The target is the nucleoside triphosphate pyrophosphatase of Saccharibacter sp. 17.LH.SD.

Target sequence: MNYFPTRFPLILASSSTIRQRLLTEAGVKAIAIPAHIDEDALRNNAQNNSIAEMTYALANAKADAISKQSSENDIIIAADQILECNGTIFAKPSSIEDARRHLQYLRGRTHTLYTALVLWKNKKCVWQHLSTPQLTMRNFSDAFLEQYLRYDSHEIIHCVGAYRMEGPGIHLFKHIEGEMDAVLGLPRLPLLEALRCHAGLMT

Starting minibinder sequence: MTEEERELAEQYKELYERLKKEFLEALERAKKGEPPPPGVENLQIKLGGDKEKPFAKADPETYEKGYEEFVKEAEKAIKELEQ

Predicted complex (target, then binder):
Amino acid sequence: MNYFPTRFPLILASSSTIRQRLLTEAGVKAIAIPAHIDEDALRNNAQNNSIAEMTYALANAKADAISKQSSENDIIIAADQILECNGTIFAKPSSIEDARRHLQYLRGRTHTLYTALVLWKNKKCVWQHLSTPQLTMRNFSDAFLEQYLRYDSHEIIHCVGAYRMEGPGIHLFKHIEGEMDAVLGLPRLPLLEALRCHAGLMT
Amino acid sequence: MTEEERELAEQYKELYERLKKEFLEALERAKKGEPPPPGVENLQIKLGGDKEKPFAKADPETYEKGYEEFVKEAEKAIKELEQ
């Protein structure tokens, strides 16, 4: 087998291509099933909670949605990511114009990503993890911003913060504090340890 | 292949077969103009639906393409498990 086996099947409750690739590159087999949840409603219900609690709630909702189609022994990996800058939470941009406004706001500032992971077994959460990397954007020019938007507009409207680090998003930044896996959306070191503890991944 | 590896491969095959069955049911309902079965909306992207819009926007041809793509993915994954 060209992978490191677990005792039970793994389901990645995500539509994220980068999360799928991160697992594949680590030699971990999982079936990816998109989790469709009402994120706006869940954020509204959690708006009086901390950002960490909101992010966990979204990740758990994704796992819960998939658990209805899983067997008791299937292991579900779910994740969610929220961007916060100066007390403001950022959703995915609604348009290219919205993406421009997001990047103009984030330009020259430090923002925090809240990256939550949850692991479900027997249809309940058995493990959770939060990473909070901090990212500082360059004070890039308006001309650069327009070139960046022209290059990557199709992809960035699906990304919180209007950037994807697996693409040209790295050009926006001067400093990143934290693990790159957490920035990309799947902290693999804590995940692999959880899989050893809860899913029988080879030790 | 160890017994554990053989058991895991069989469990993945069962998971893929269940998902194929759910995709096929969604395709057949779309051909009849019916809403998808309960709980299938989380498969919307693989059936060709827009993740920002519900199944109401998808047509039977889009669902058929999504089902065919999933079957190809499942067959490839099963072959990889058997190596």

All structures and binding effects described here are computed rather than measured.

What happens when the binder's last residue undergoes the substitution Gln83→Met? Predicted affinity is essentially unchanged, so the starting design remains the parent sequence, the one each variant is built on and compared with. Glutamine only grazes target Met1, and methionine finds no lasting partner.

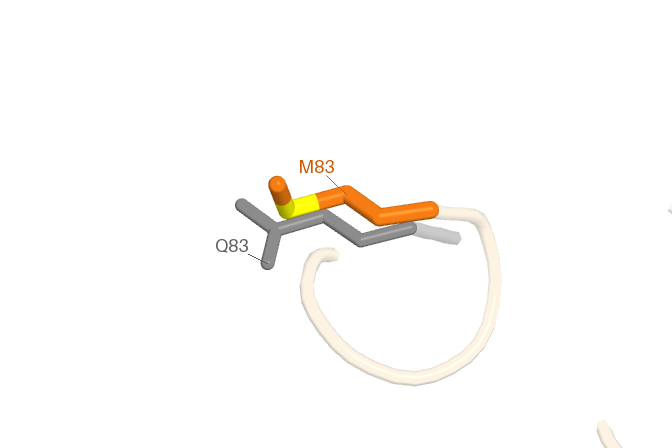
Gln83→Met, with the old side chain gray and the new one orange; target residues, blue in close-ups, are too distant to appear here. These views use one predicted model apiece and draw its polar contacts as dashes; a bond that most other predictions lack is treated as absent in the text.

How does Leu19→Phe, in the binder's first helix, fare? It is predicted to stabilize the complex and is kept. Leucine rests against target Ile33, whereas phenylalanine also reaches Ile11, Ile31 and Gln69. The larger ring probably covers this hydrophobic patch more fully.

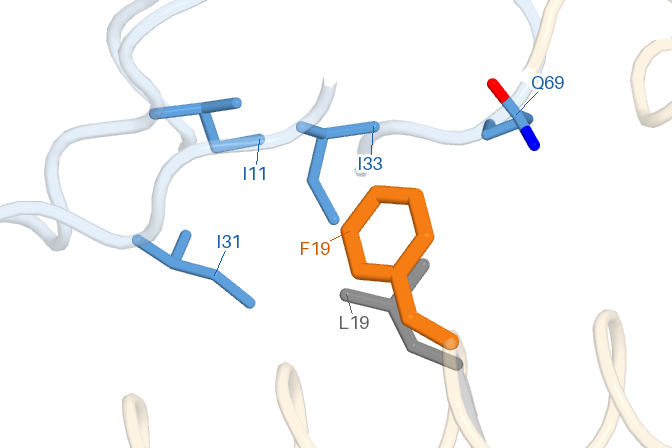
Leu19→Phe with target Ile11, Ile31, Ile33 and Gln69.

Does Val40→Ala, in the loop after that helix, make a difference? The variant ties with the parent sequence in silico and is set aside. Either side chain merely brushes target Gln69.

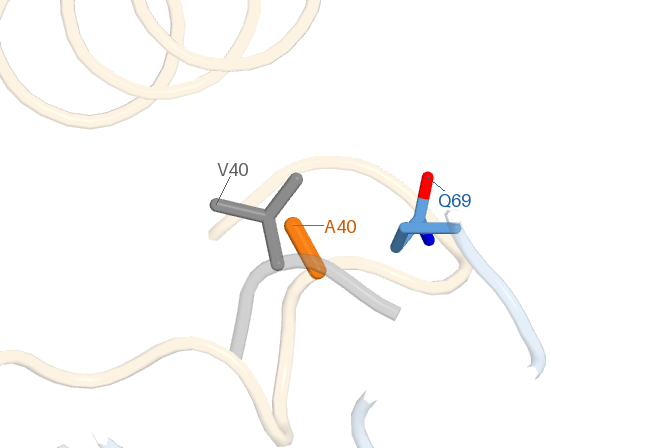
Val40→Ala with target Gln69.

What follows from combining Glu4→Leu, Glu5→Arg and Leu8→Val in the first helix? Predicted affinity decreases sharply, and the parent sequence stays. Beforehand, binder Glu4 has no steady partner, Glu5 touches target Met1, and Leu8 nestles among target Tyr3, Pro5, Phe8 and Pro9. Valine may be too short for that site, but the variant cannot be placed reliably on the target, and no single substitution can be blamed.

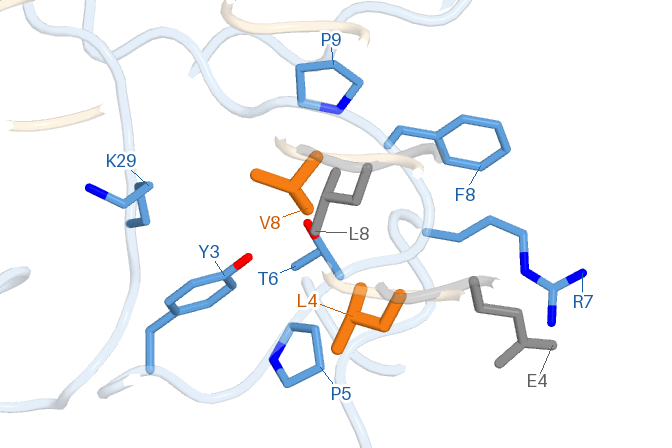
Leu8→Val and Glu4→Leu, overlaid on the earlier pose, with target Tyr3, Pro5, Phe8 and Pro9.

What does Glu22→Tyr do, farther along the helix? It outperforms the parent sequence in silico and is carried forward. Both residues lie against target Gln69, where a ring may offer a broader packing surface. Hydrogen bonds that appear elsewhere, from binder Gln44 to the target's Ala35 backbone and from binder Glu52 to target Ser15, could also contribute.

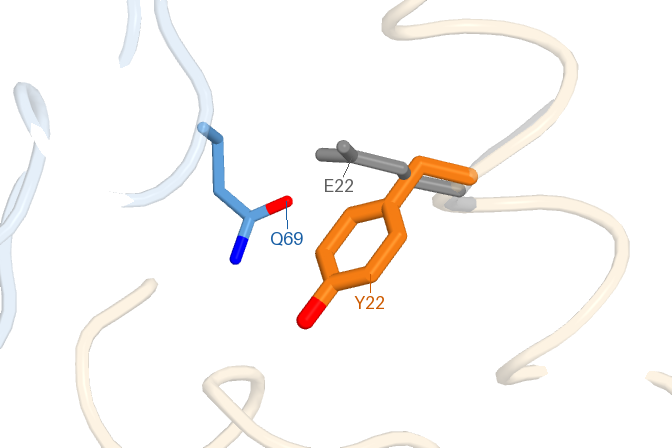
Glu22→Tyr with target Gln69.

How does the complex respond to Tyr12→Lys, also in the first helix? The substitution is predicted to destabilize it and is dropped. Tyrosine packs against target Pro9 and Lys29 and hydrogen-bonds to the backbones of Leu10 and Lys29. Lysine touches target Pro9 and Ile31 but makes neither bond, a loss that apparently outweighs a new salt bridge between binder Glu7 and target Arg7.

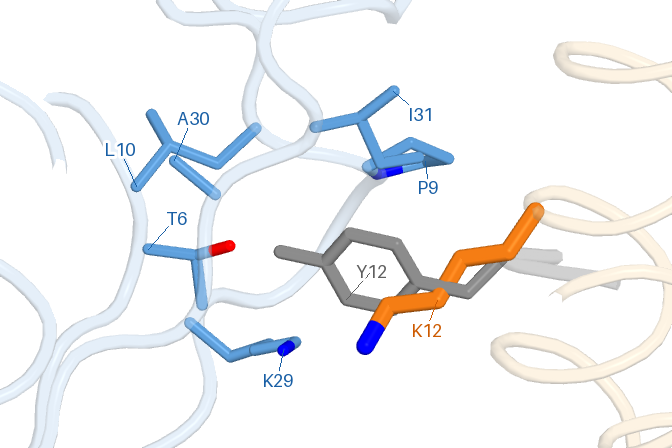
Tyr12→Lys with target Pro9, Leu10, Lys29 and Ile31.

What is the effect of Leu43→Phe in the binder's loop? Predicted affinity increases, and this variant becomes the parent sequence. Leucine only skims the target, while phenylalanine settles against its Ile33, Ile66 and Gln69. The ring likely fills a largely hydrophobic space that leucine leaves open.

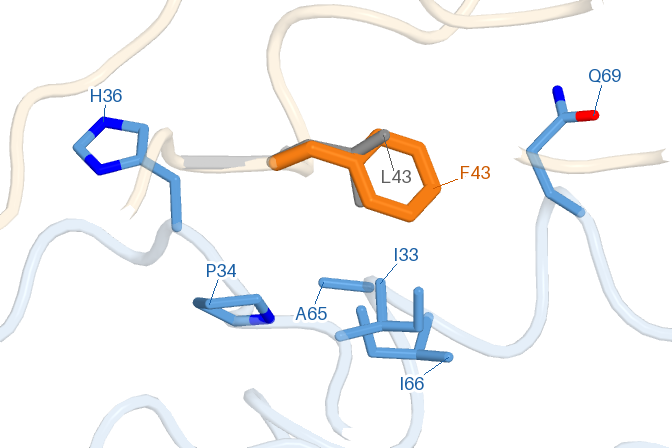
Leu43→Phe with target Ile33, Ile66 and Gln69.

What comes of making Glu17→Ala, Val40→Ala and Gln44→Ala together? The combination is predicted to stabilize the complex, and all three are kept. Binder positions 17, in the first helix, and 40, in the loop, have no lasting target contact before or after. In the first strand, Ala44 retains glutamine's packing and backbone hydrogen bond with target Pro34 but gives up its contacts with Ala35 and His36. The contacts do not explain the gain, nor can one substitution be credited.

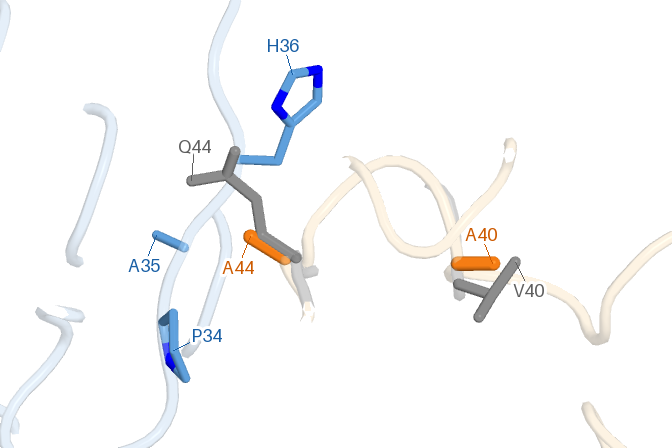
Gln44→Ala and Val40→Ala with target Pro34, Ala35 and His36.

What if Phe43→Leu now restores the loop's earlier leucine? The variant underperforms by a wide margin in silico, so phenylalanine stays. Leucine loses target Ile66 and scarcely reaches Ile33 and Gln69. The backbone hydrogen bonds from binder Asn42 and Ala44 to target His36 and Pro34 also disappear, suggesting that the ring helps hold its neighbors in place.

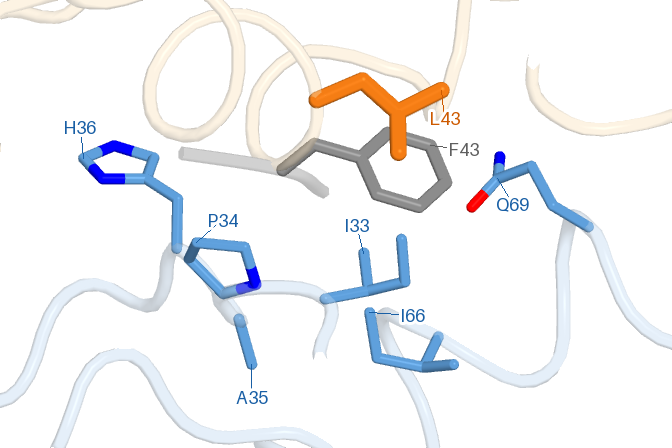
Phe43→Leu with target Ile33, Pro34, His36, Ile66 and Gln69.

How does the charge reversal Lys46→Glu, in the first strand, turn out? Predicted affinity decreases steeply, and lysine is retained. Lysine contacts target Ser15 and hydrogen-bonds to its backbone. Glutamate instead lies against target Pro34 and His36, bonding to the latter, while binder Phe43 loses target Ile66. Replacing a hydrogen-bond donor with an acceptor may draw this segment into a poorer arrangement.

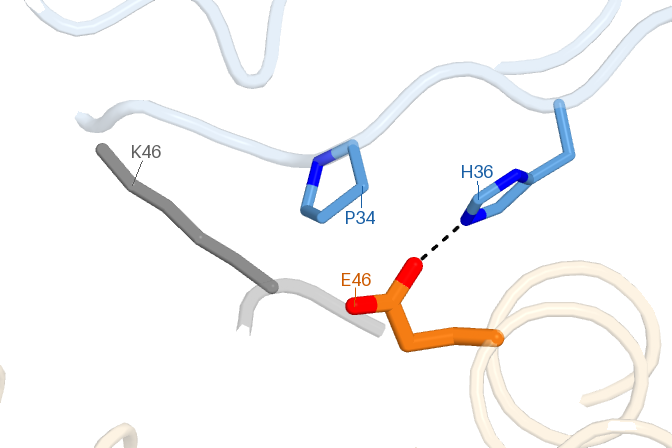
Lys46→Glu with target Pro34 and His36, the old binder overlaid on the new pose.

Does Leu81→Gln, in the second helix, change anything? Predicted affinity holds about level, and the parent sequence is unchanged. Glutamine keeps leucine's contact with target Lys29 and adds packing and a hydrogen bond with Tyr3. However, the salt bridge from binder Glu80 to target Lys29 is among the contacts lost, so gains and losses may cancel.

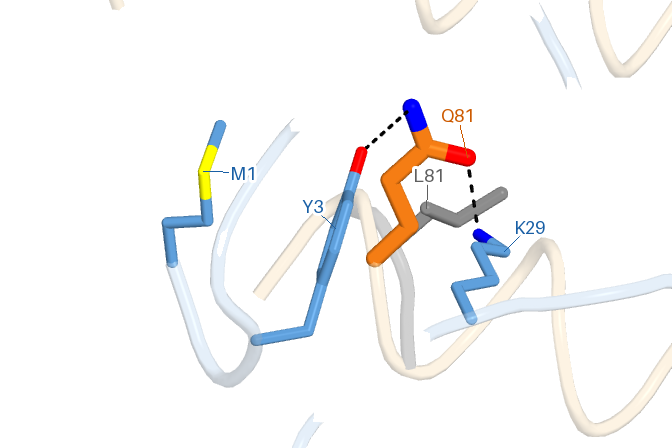
Leu81→Gln with target Met1, Tyr3 and Lys29.

Where does Asn42→Tyr, in the loop, lead? It is predicted to destabilize the complex greatly and is discarded. Asparagine sits against target Ala65 and pairs its backbone with that of His36. Tyrosine meets target Pro34 instead, the binder shifts, and its Phe43 loses target Ile66 and Gln69. The ring is probably too bulky for the original fit.

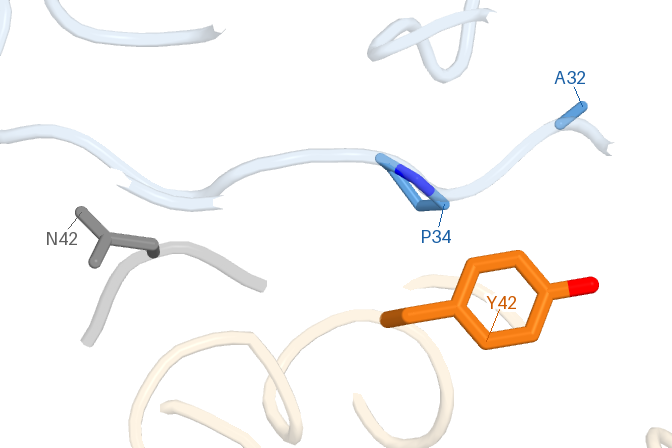
Asn42→Tyr with target Ala32 and Pro34, the old binder overlaid on the new pose.

What about Asp50→Ser, in the loop between the binder's strands? This variant underperforms heavily in silico and is not kept. Aspartate hydrogen-bonds to both the backbone and side chain of target Thr17, whereas serine holds no steady contact. Shorter and uncharged, it seems unable to replace the carboxylate.

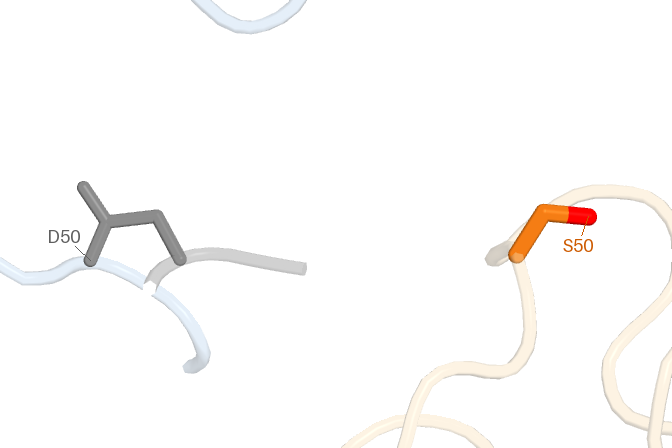
Asp50→Ser, the old binder overlaid on the new pose, with no target residue near enough to draw.

How do Glu5→Ile, Tyr12→Arg and Phe43→Tyr perform as a set? Predicted affinity decreases, and none is adopted. Binder Ile5 still touches target Met1, and binder Tyr43 preserves the ring's packing while adding a hydrogen bond to target Gln69. Binder Arg12 keeps only target Pro9, losing tyrosine's bonds to the target backbone. That echoes Tyr12→Lys and is a plausible cause, though this variant does not isolate it.

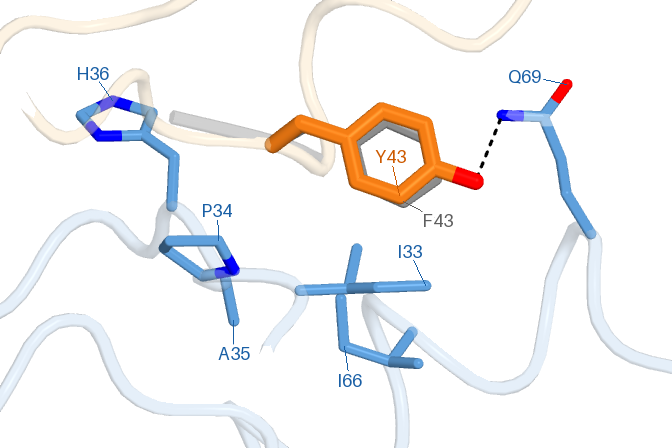
Phe43→Tyr with target Ile33, Ile66 and Gln69.

What does Asp50→Ala do in the loop between the strands? It is predicted to destabilize the complex, so aspartate stays. Alanine only grazes target His158, and the hydrogen bonds to target Thr17 from binder positions 49 and 50 vanish. This again points to the carboxylate, although the contacts at position 50 do not explain why alanine costs less than serine.

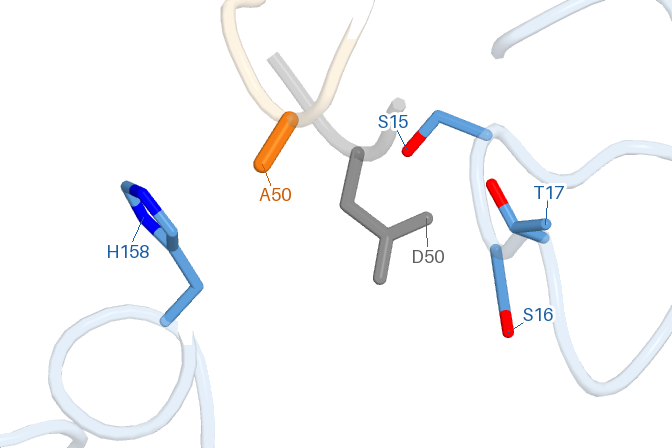
Asp50→Ala with target Ser15, Ser16, Thr17 and His158.

The best design overall carries Glu17→Ala, Leu19→Phe, Glu22→Tyr, Val40→Ala, Leu43→Phe and Gln44→Ala, and it far outperforms the starting design in silico.

Final sequence: MTEEERELAEQYKELYARFKKYFLEALERAKKGEPPPPGAENFAIKLGGDKEKPFAKADPETYEKGYEEFVKEAEKAIKELEQ

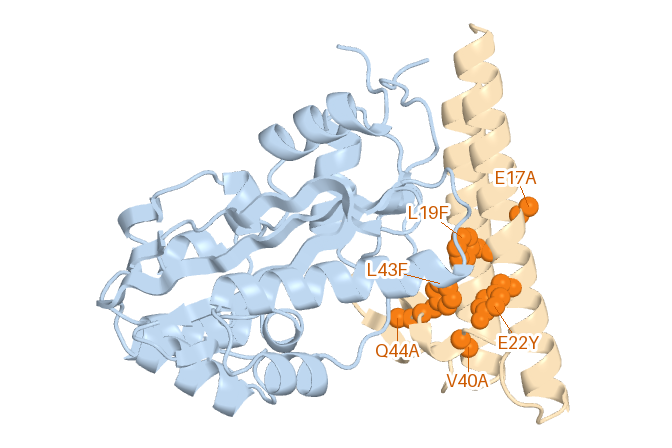
The whole final complex, with the target pale blue, the binder pale orange and side chains that differ from the start as orange spheres.

Against this target, the predictions favor aromatic packing: phenylalanines at binder positions 19 and 43 on the surface around target Ile33 and Gln69, with tyrosine nearby at 22. They also favor specific polar anchors, namely binder Tyr12 bonding to the backbone of target Leu10 and Lys29, binder Lys46 to target Ser15, and binder Asp50 to target Thr17. Compact Asn42 and Ala44 suit the stretch of binder that pairs with the target backbone at His36 and Pro34. Binder Leu8 is probably worth keeping, though it is changed only alongside other residues.

The predictions argue against leucine at binder position 43, a bulky ring at 42, a negative charge at 46, a small neutral residue at 50, and lysine or perhaps arginine at 12. An added hydrogen bond, as at 46 or 81, need not raise predicted affinity when existing contacts give way.